The target was a bacterial flavodoxin domain-containing protein.

Target sequence: MTTIHILFGTESGNAEMAADDIAEALQGQGFDTDITELSEADTSSLAEMELAVFVTSTYGEGSLPETAEPFHHTLITELPDLSNLHYAAFGLGDSGYETFNNGIETLRAALDRLGAQQIGETAKHDAASGESVTDVASTWAQTLMSLIPA

Starting binder sequence: MSKAERKELYRVRDAATRLFYEYRREGFREITVDEVLEELRGYNRRLILEELRKVPPKGDGIYTLEELREAFMGREQ

Structure prediction before any mutation:
Amino acid sequence: MTTIHILFGTESGNAEMAADDIAEALQGQGFDTDITELSEADTSSLAEMELAVFVTSTYGEGSLPETAEPFHHTLITELPDLSNLHYAAFGLGDSGYETFNNGIETLRAALDRLGAQQIGETAKHDAASGESVTDVASTWAQTLMSLIPA
Amino acid sequence: MSKAERKELYRVRDAATRLFYEYRREGFREITVDEVLEELRGYNRRLILEELRKVPPKGDGIYTLEELREAFMGREQ
Repeated sequence: MTTIHILFGTESGNAEMAADDIAEALQGQGFDTDITELSEADTSSLAEMELAVFVTSTYGEGSLPETAEPFHHTLITELPDLSNLHYAAFGLGDSGYETFNNGIETLRAALDRLGAQQIGETAKHDAASGESVTDVASTWAQTLMSLIPA
Repeated sequence: MSKAERKELYRVRDAATRLFYEYRREGFREITVDEVLEELRGYNRRLILEELRKVPPKGDGIYTLEELREAFMGREQ
């Protein structure tokens, strides 16, 4: 059984909450998961992964959170071959900013350039929407099942 | 802080952000501590107060909406 690796970046905790909600939904469907903060992730381990879910917020005027920024920097300087990796993406942002969800888009751009293949569409939680992070994350995670080989 | 308490805190922060947009949409520019506690009455009162103390109010327990958002979310979108 392939483990689904959930990797998150956050400052205030909302992306960690989303990662937990996603893991819970996937585990409820019988998948094995683990969760790692991006600040603790090893890019050499990423090259060995088959399936990951990236969850990150957007900080300030459009940057990655500090817990994710070094991971992205390592990707774009070490240039690992990610051609074996499939991934799903869940972003958190606020549509009141011109840089809405630029955090997840910055990470996706690096992953795609290195050969990773996205499954499904990028999910984007909007702080201005009135929808809870948990509701959006849990509902979206259920849509991933149909995209993940059994 | 336990995993359960972290999750409770994150739910408080998410709810406070929704409160910020609710008040902003209705044209308010300020909110009192008592209003925050009433609007978030289903959440852990101690956690709410700990977050609010990170940003001192102007006085008399009154926050601008921007101060409210800063207390719970900092610079994170």

All structures and outcomes here were computed rather than measured, and real binding may differ.

With Glu76→Ile and Gln77→Arg in the binder's tail, its predicted hold on the target loosened. Ile76 lay against the target's Tyr59 and Gly93, giving up glutamate's hydrogen bonds to Glu11, Ser12 and Ser57. Arg77 kept the backbone bond to target Thr58 but lost the bond to Thr99. Either loss could have mattered, and the starting design remained the running best.

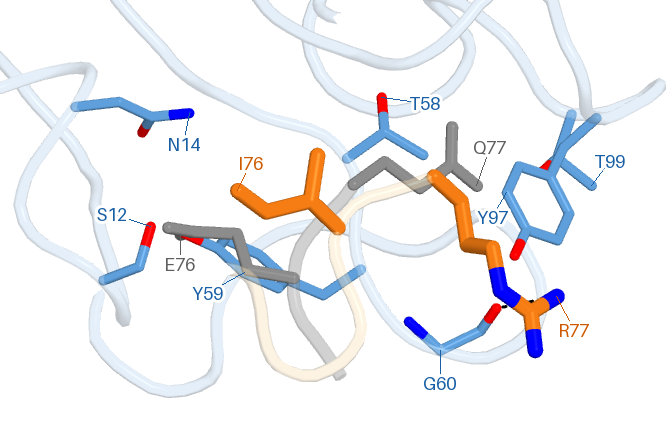
Glu76→Ile and Gln77→Arg, with old side chains gray, new ones orange, and target residues including Ser12, Tyr59 and Thr99 blue. Here and below, any dashes link polar atoms that lie close in one sampled model; the discussion ignores those that don't recur across predictions.

After Asp14→Leu and Arg18→Ala in the first helix, the binder showed a loss in computed affinity. Leu14 traded contact with the target's Met17 and Val133, including a hydrogen bond to the Val133 backbone, for His125 and Ala127. Ala18 fell short of target Gly130 and Ser132. New salt bridges from binder Lys7 apparently did not compensate.

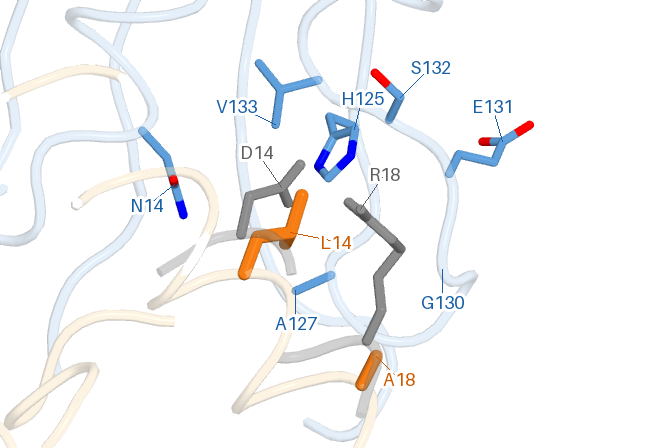
Asp14→Leu and Arg18→Ala beside target His125, Ala127, Ser132 and Val133.

Together, Arg11→Gln and Glu76→Tyr were predicted to enhance affinity. Binder position 11, in the first helix, only grazed target Met17 before and after. Tyr76 left the target's Glu11 and Ser12, hydrogen-bonded to Asn14, and rested against a patch including Tyr59, Leu92 and Gly93. That broader packing may have offset the lost bonds, though neither change was tested alone. Both were carried forward.

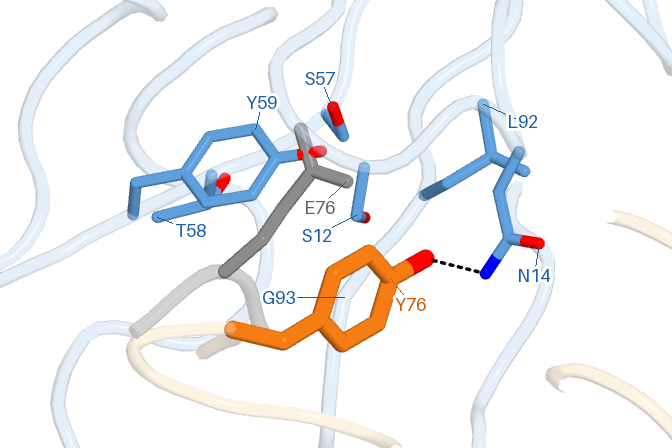
Glu76→Tyr among target Asn14, Ser57, Tyr59, Leu92 and Gly93.

Tyr21→Arg and Arg69→Pro severely undermined the modelled interaction. The variant could not be placed reliably. In the running best, both binder residues engaged target Asp94, Tyr21 by a hydrogen bond and Arg69 by a salt bridge. The changes probably disrupted that grip, and proline may also have distorted the fourth helix.

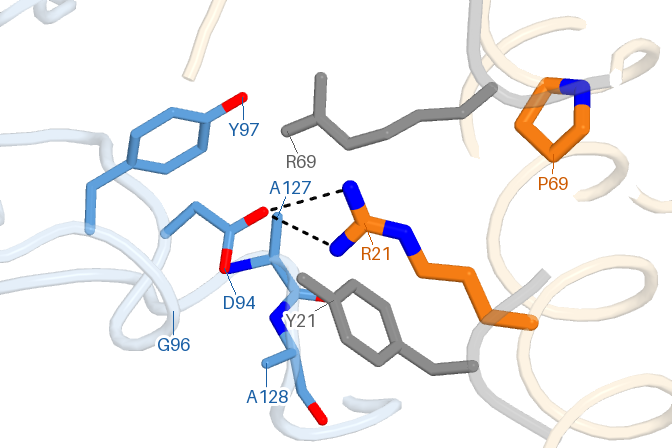
Tyr21→Arg and Arg69→Pro near target Asp94, Tyr97 and Ala127.

The variant with Tyr76→Trp and Gln77→Ser was expected to lose much of its affinity. Its position on the target was uncertain. Tryptophan may have been too bulky for the tyrosine's site, while serine may have been too short to reproduce glutamine's contacts with target Tyr97 and Thr99.

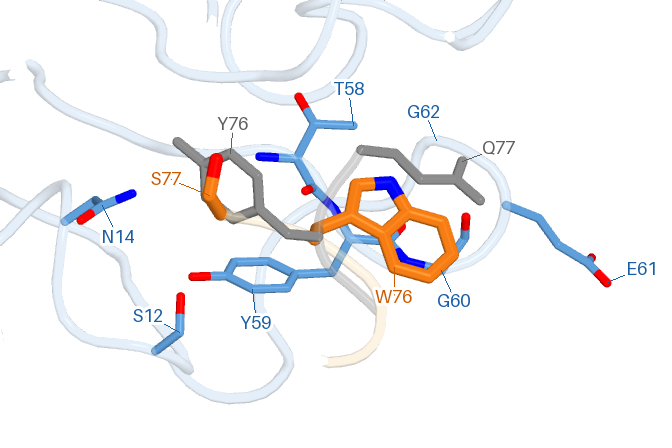
Tyr76→Trp and Gln77→Ser laid onto the earlier design's pose, near target Asn14, Thr58, Tyr59 and Gly60.

The prediction placed Asp14→Arg with Arg18→Asp far below the running best. No dependable complex emerged. The swap preserved net charge but reversed its arrangement opposite the target's Gly130 to Val133, suggesting that the location or shape of each charged side chain mattered.

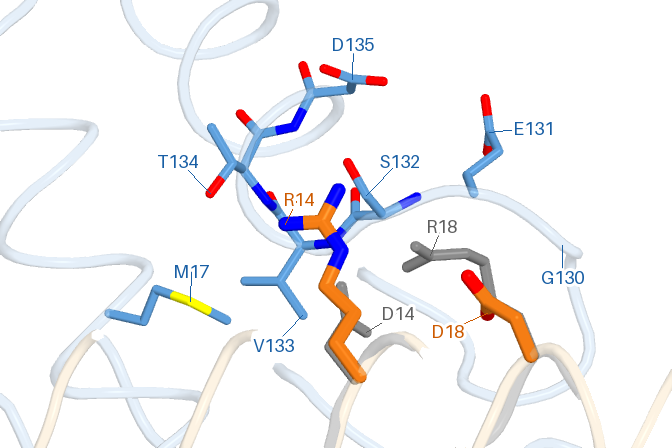
Asp14→Arg and Arg18→Asp laid onto the earlier design's pose, near target Met17 and Gly130 to Asp135.

With Asp14→Trp and Tyr21→Phe, the binder's modelled hold loosened greatly. Trp14 still touched target Met17 and Val133, and Phe21 still touched target Asp94, Ala127 and Ala128. However, their hydrogen bonds to Val133 and Asp94 disappeared, as did the one from binder Tyr10 to target Glu16. Packing seemed a poor substitute for these polar contacts.

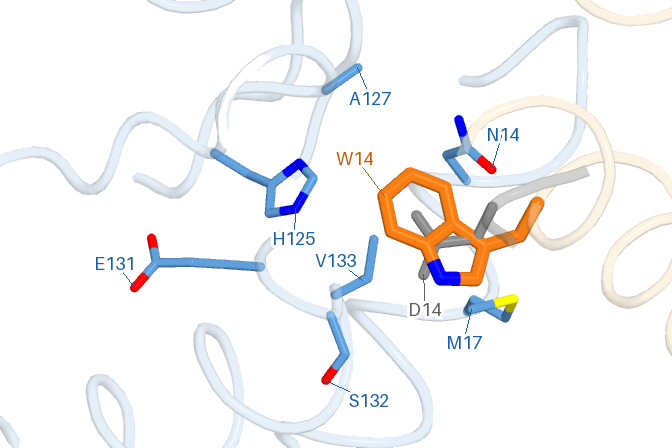
Asp14→Trp beside target Asn14, Met17 and Val133.

After Val12→Ile, Glu51→Asp and Met73→Gln, the binder showed a predicted gain in affinity. Positions 12 and 51, in its first and third helices, made no lasting target contact. In the fourth helix, Met73 had only brushed the target, whereas the Gln73 amide could act as a polar partner and bonded to target Ser12 and Asn14. Binder Tyr76 shifted its hydrogen bond from target Asn14 to the Gly93 backbone. Gln73 offered the most visible explanation, but was not isolated. All three changes were kept.

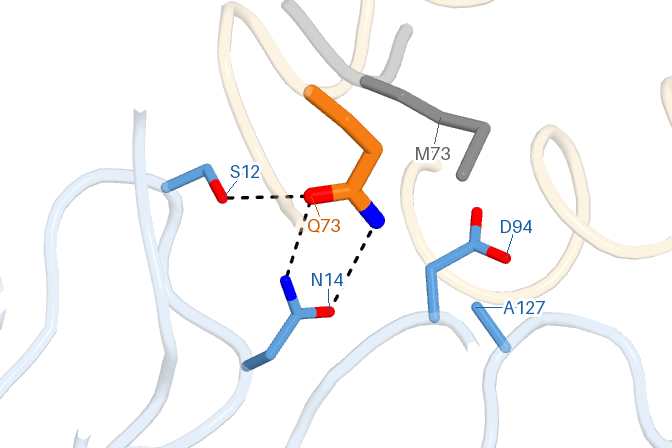
Met73→Gln with target Ser12, Asn14, Asp94 and Ala127.

The combination of Asp14→Ser, Tyr21→Phe and Gln77→Glu was computed to be strongly affinity-reducing. Without a trustworthy structure, the cause could only be inferred. Phe21 lacked the hydroxyl for bonding to target Asp94, Ser14 had less reach toward target Val133, and Glu77 added negative charge near an already acidic surface.

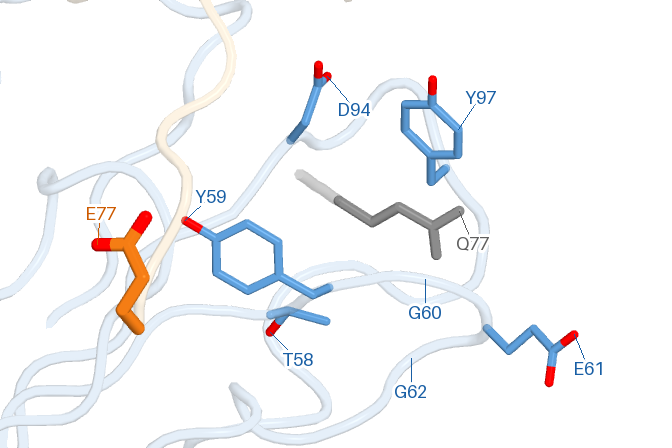
Gln77→Glu laid onto the earlier design's pose, near target Thr58, Glu61, Asp94 and Tyr97.

Owing to Gln73→Leu and Tyr76→His, the predicted interaction was badly undermined. The binder found no convincing placement. Leucine's side chain could not replace the hydrogen bonds to target Ser12 and Asn14, and the smaller histidine may have covered less of the patch around target Tyr59 and Leu92.

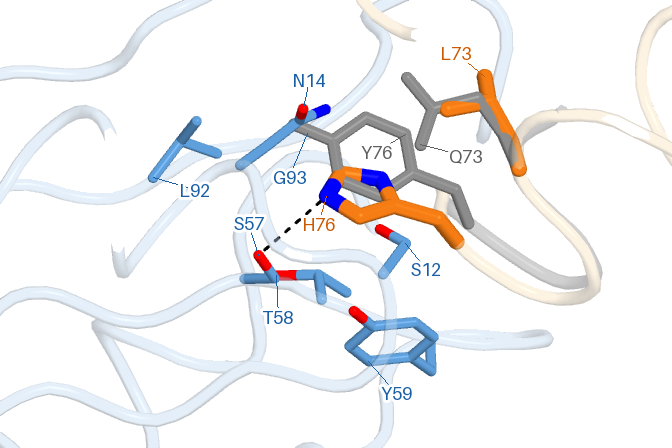
Gln73→Leu and Tyr76→His near target Ser12, Asn14, Tyr59 and Leu92.

The variant with Arg13→Lys and Asp14→Glu was predicted to lose a great deal of affinity. Both changes preserved charge, but Lys13 lost arginine's hydrogen bond to the target's Ser12 backbone. Glu14 kept the bond to target Val133 while slipping off Met17. Binder Tyr10, Arg18 and Tyr21 also lost some packing, so this helix face appeared sensitive to side-chain length and shape.

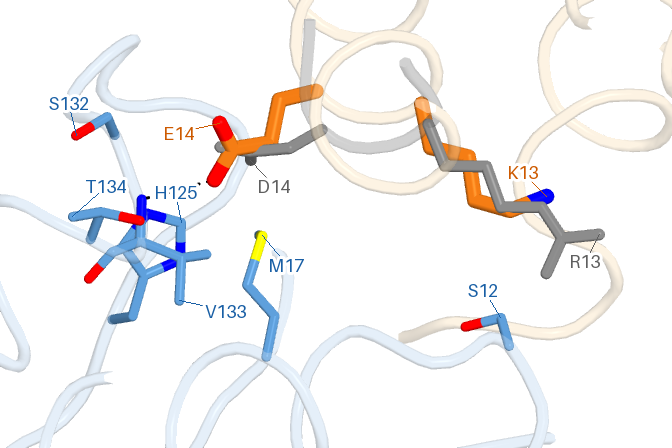
Arg13→Lys and Asp14→Glu beside target Ser12, Met17, Ser132 and Val133.

Modelling put Tyr21→Ile with Gln73→Thr far beneath the running best. The bound arrangement was unresolved. Isoleucine offered neither tyrosine's ring for target Ala127 and Ala128 nor its hydroxyl for Asp94. Threonine was polar, but perhaps too short to span target Ser12 and Asn14.

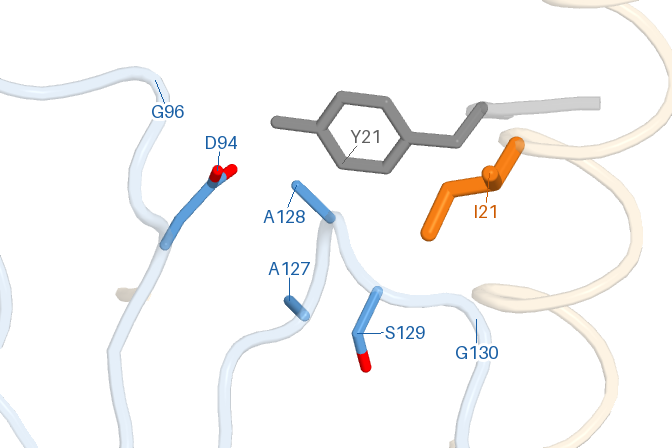
Tyr21→Ile near target Asp94, Ala127 and Ala128.

With Arg18→Tyr and Arg75→Phe, the expected hold on the target weakened sharply. No reliable contacts could be read from the variant. Binder Arg18 had lain along target Gly130 and Ser132, while Arg75, in the tail, had paired backbones with target Gly60. Rigid rings may have fitted these loops poorly, and removing positive charge may have reduced attraction to the acidic target.

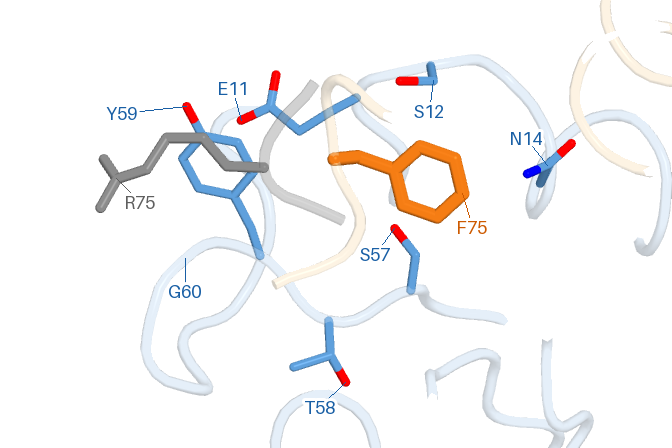
Arg75→Phe near target Glu11, Tyr59 and Gly60.

After Asp60→Lys, Leu68→Phe and Tyr76→Glu, computed affinity was about level with the running best. Binder positions 60, in a loop, and 68, in the fourth helix, had no persistent target contact. Glu76 recovered hydrogen bonds to target Ser57 and the Glu11 and Ser12 backbone, and binder Gln73 gained a backbone bond to Ser12. Against that, the tyrosine's packing went and binder Arg69 released target Tyr97. The variant was not adopted.

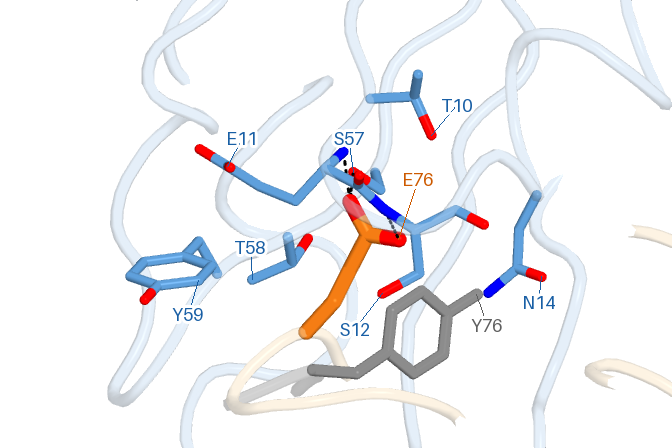
Tyr76→Glu among target Glu11, Ser12, Ser57 and Tyr59.

Arg25→Met, Gln73→Ser and Arg75→Gln were jointly predicted to reduce affinity greatly. The complex could not be modelled with confidence. Binder Arg25, in the first helix, had merely skimmed target Ala128, but replacing both arginines removed positive charge. Ser73 may also have been unable to reach both Ser12 and Asn14 on the target.

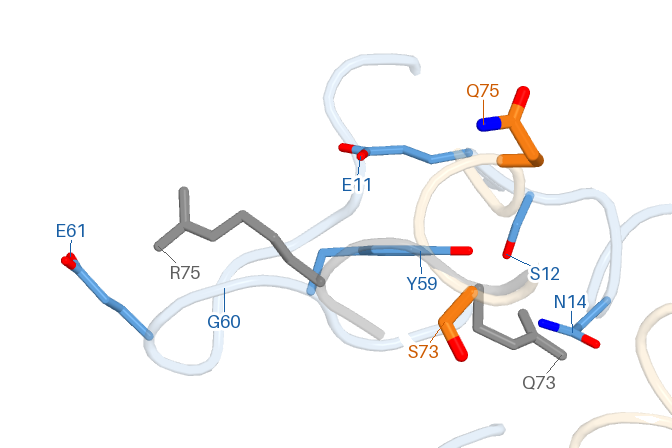
Gln73→Ser and Arg75→Gln laid onto the earlier design's pose, near target Ser12, Asn14 and Gly60.

Asp14→Thr and Tyr21→Lys heavily undermined the computed interaction. This trial gave no clear binding position. Lysine could in principle have paired with target Asp94, but lacked the flat ring that had covered Ala127 and Ala128. Threonine may not have reproduced aspartate's bond to the target's Val133 backbone.

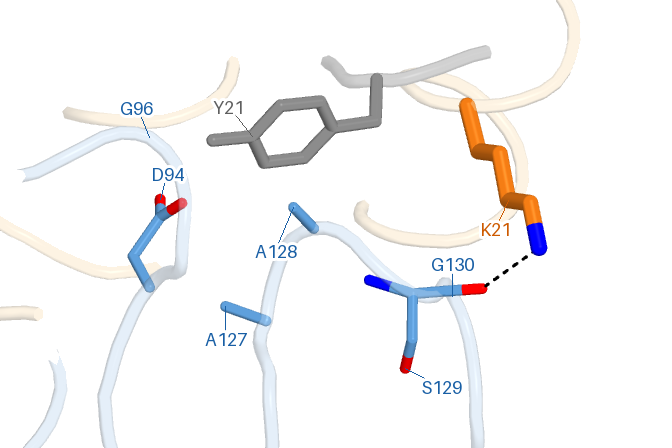
Tyr21→Lys near target Asp94, Ala127 and Ala128.

The variant with Tyr10→Lys and Arg18→Ile was expected to bind far more weakly. Its placement was doubtful. Tyr10, in the binder's first helix, had covered target Gly13, Glu16 and Met17 and hydrogen-bonded to Glu16. Lysine probably could not fill that role, and isoleucine lacked arginine's reach toward target Gly130 and Ser132.

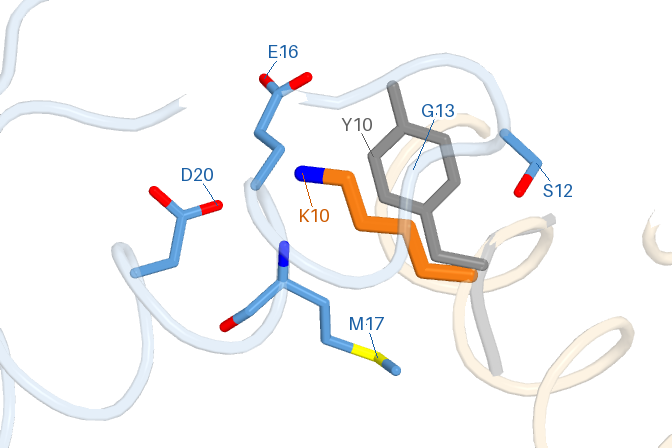
Tyr10→Lys laid onto the earlier design's pose, near target Gly13, Glu16 and Met17.

The prediction ranked Asp60→Lys with Tyr76→Glu above the running best. Glu76 again bonded to target Ser57 and the Glu11 and Ser12 backbone, a plausible cradle for a carboxylate. Lys60 made no stable contact, though its charge may have complemented the acidic target. Both changes were kept. The earlier trial containing this pair differed only by Leu68→Phe, which therefore appeared to cancel the gain, for reasons the contacts did not reveal.

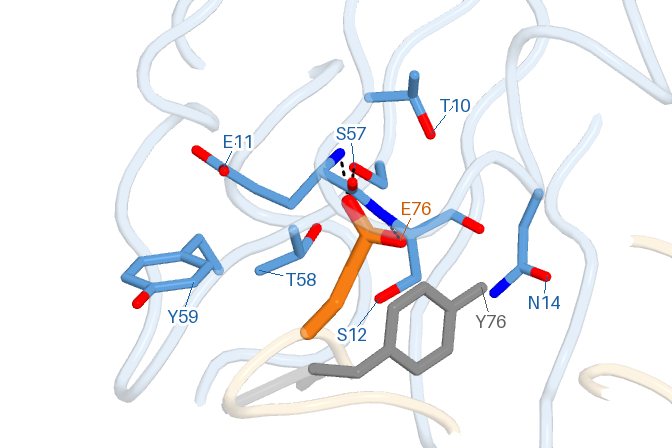
Tyr76→Glu beside target Thr10, Glu11, Ser12 and Ser57.

This design was the overall best, predicted to be far better than the start and to form a well-defined interface. It carried Arg11→Gln, Val12→Ile, Glu51→Asp, Asp60→Lys and Met73→Gln, with position 76 back at its original glutamate.

Final binder sequence: MSKAERKELYQIRDAATRLFYEYRREGFREITVDEVLEELRGYNRRLILEDLRKVPPKGKGIYTLEELREAFQGREQ

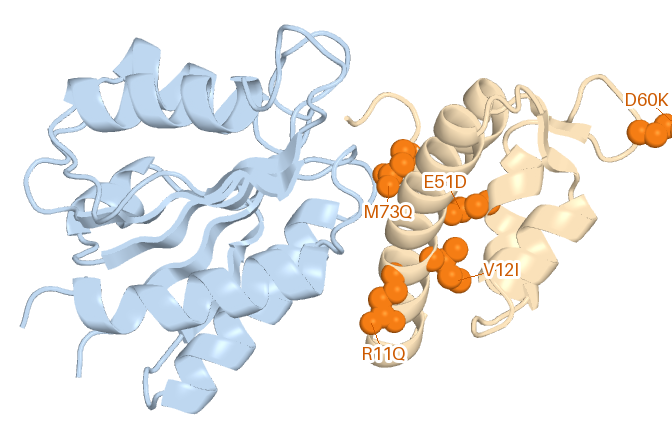
The whole final complex, with the target pale blue, the binder pale orange, and side chains that differ from the start as orange spheres.

The predictions favored a first helix that combined packing with precise hydrogen bonds: binder Tyr10 against target Glu16 and Met17, Arg13 at the target's Ser12 backbone, Asp14 at its Val133 backbone, and Arg18 along its Gly130 and Ser132. Binder Tyr21 and Arg69 held target Asp94 with a hydroxyl and a positive charge. Toward the tail, the favored design had a long polar side chain, Gln73, for target Ser12 and Asn14, with Arg75 and Gln77 pairing with the target's backbone at Gly60 and Thr58. Binder position 76 accepted glutamate or tyrosine in different ways, and each featured in an improvement, with glutamate in the best design alongside Gln73 and Lys60.

The predictions disfavored variants that exchanged these hydrogen-bonding groups for hydrophobic ones, resized Asp14, shortened Gln73, replaced the interface arginines or put phenylalanine at binder position 68. Because the changes came in groups, most of these preferences applied to combinations rather than to single residues.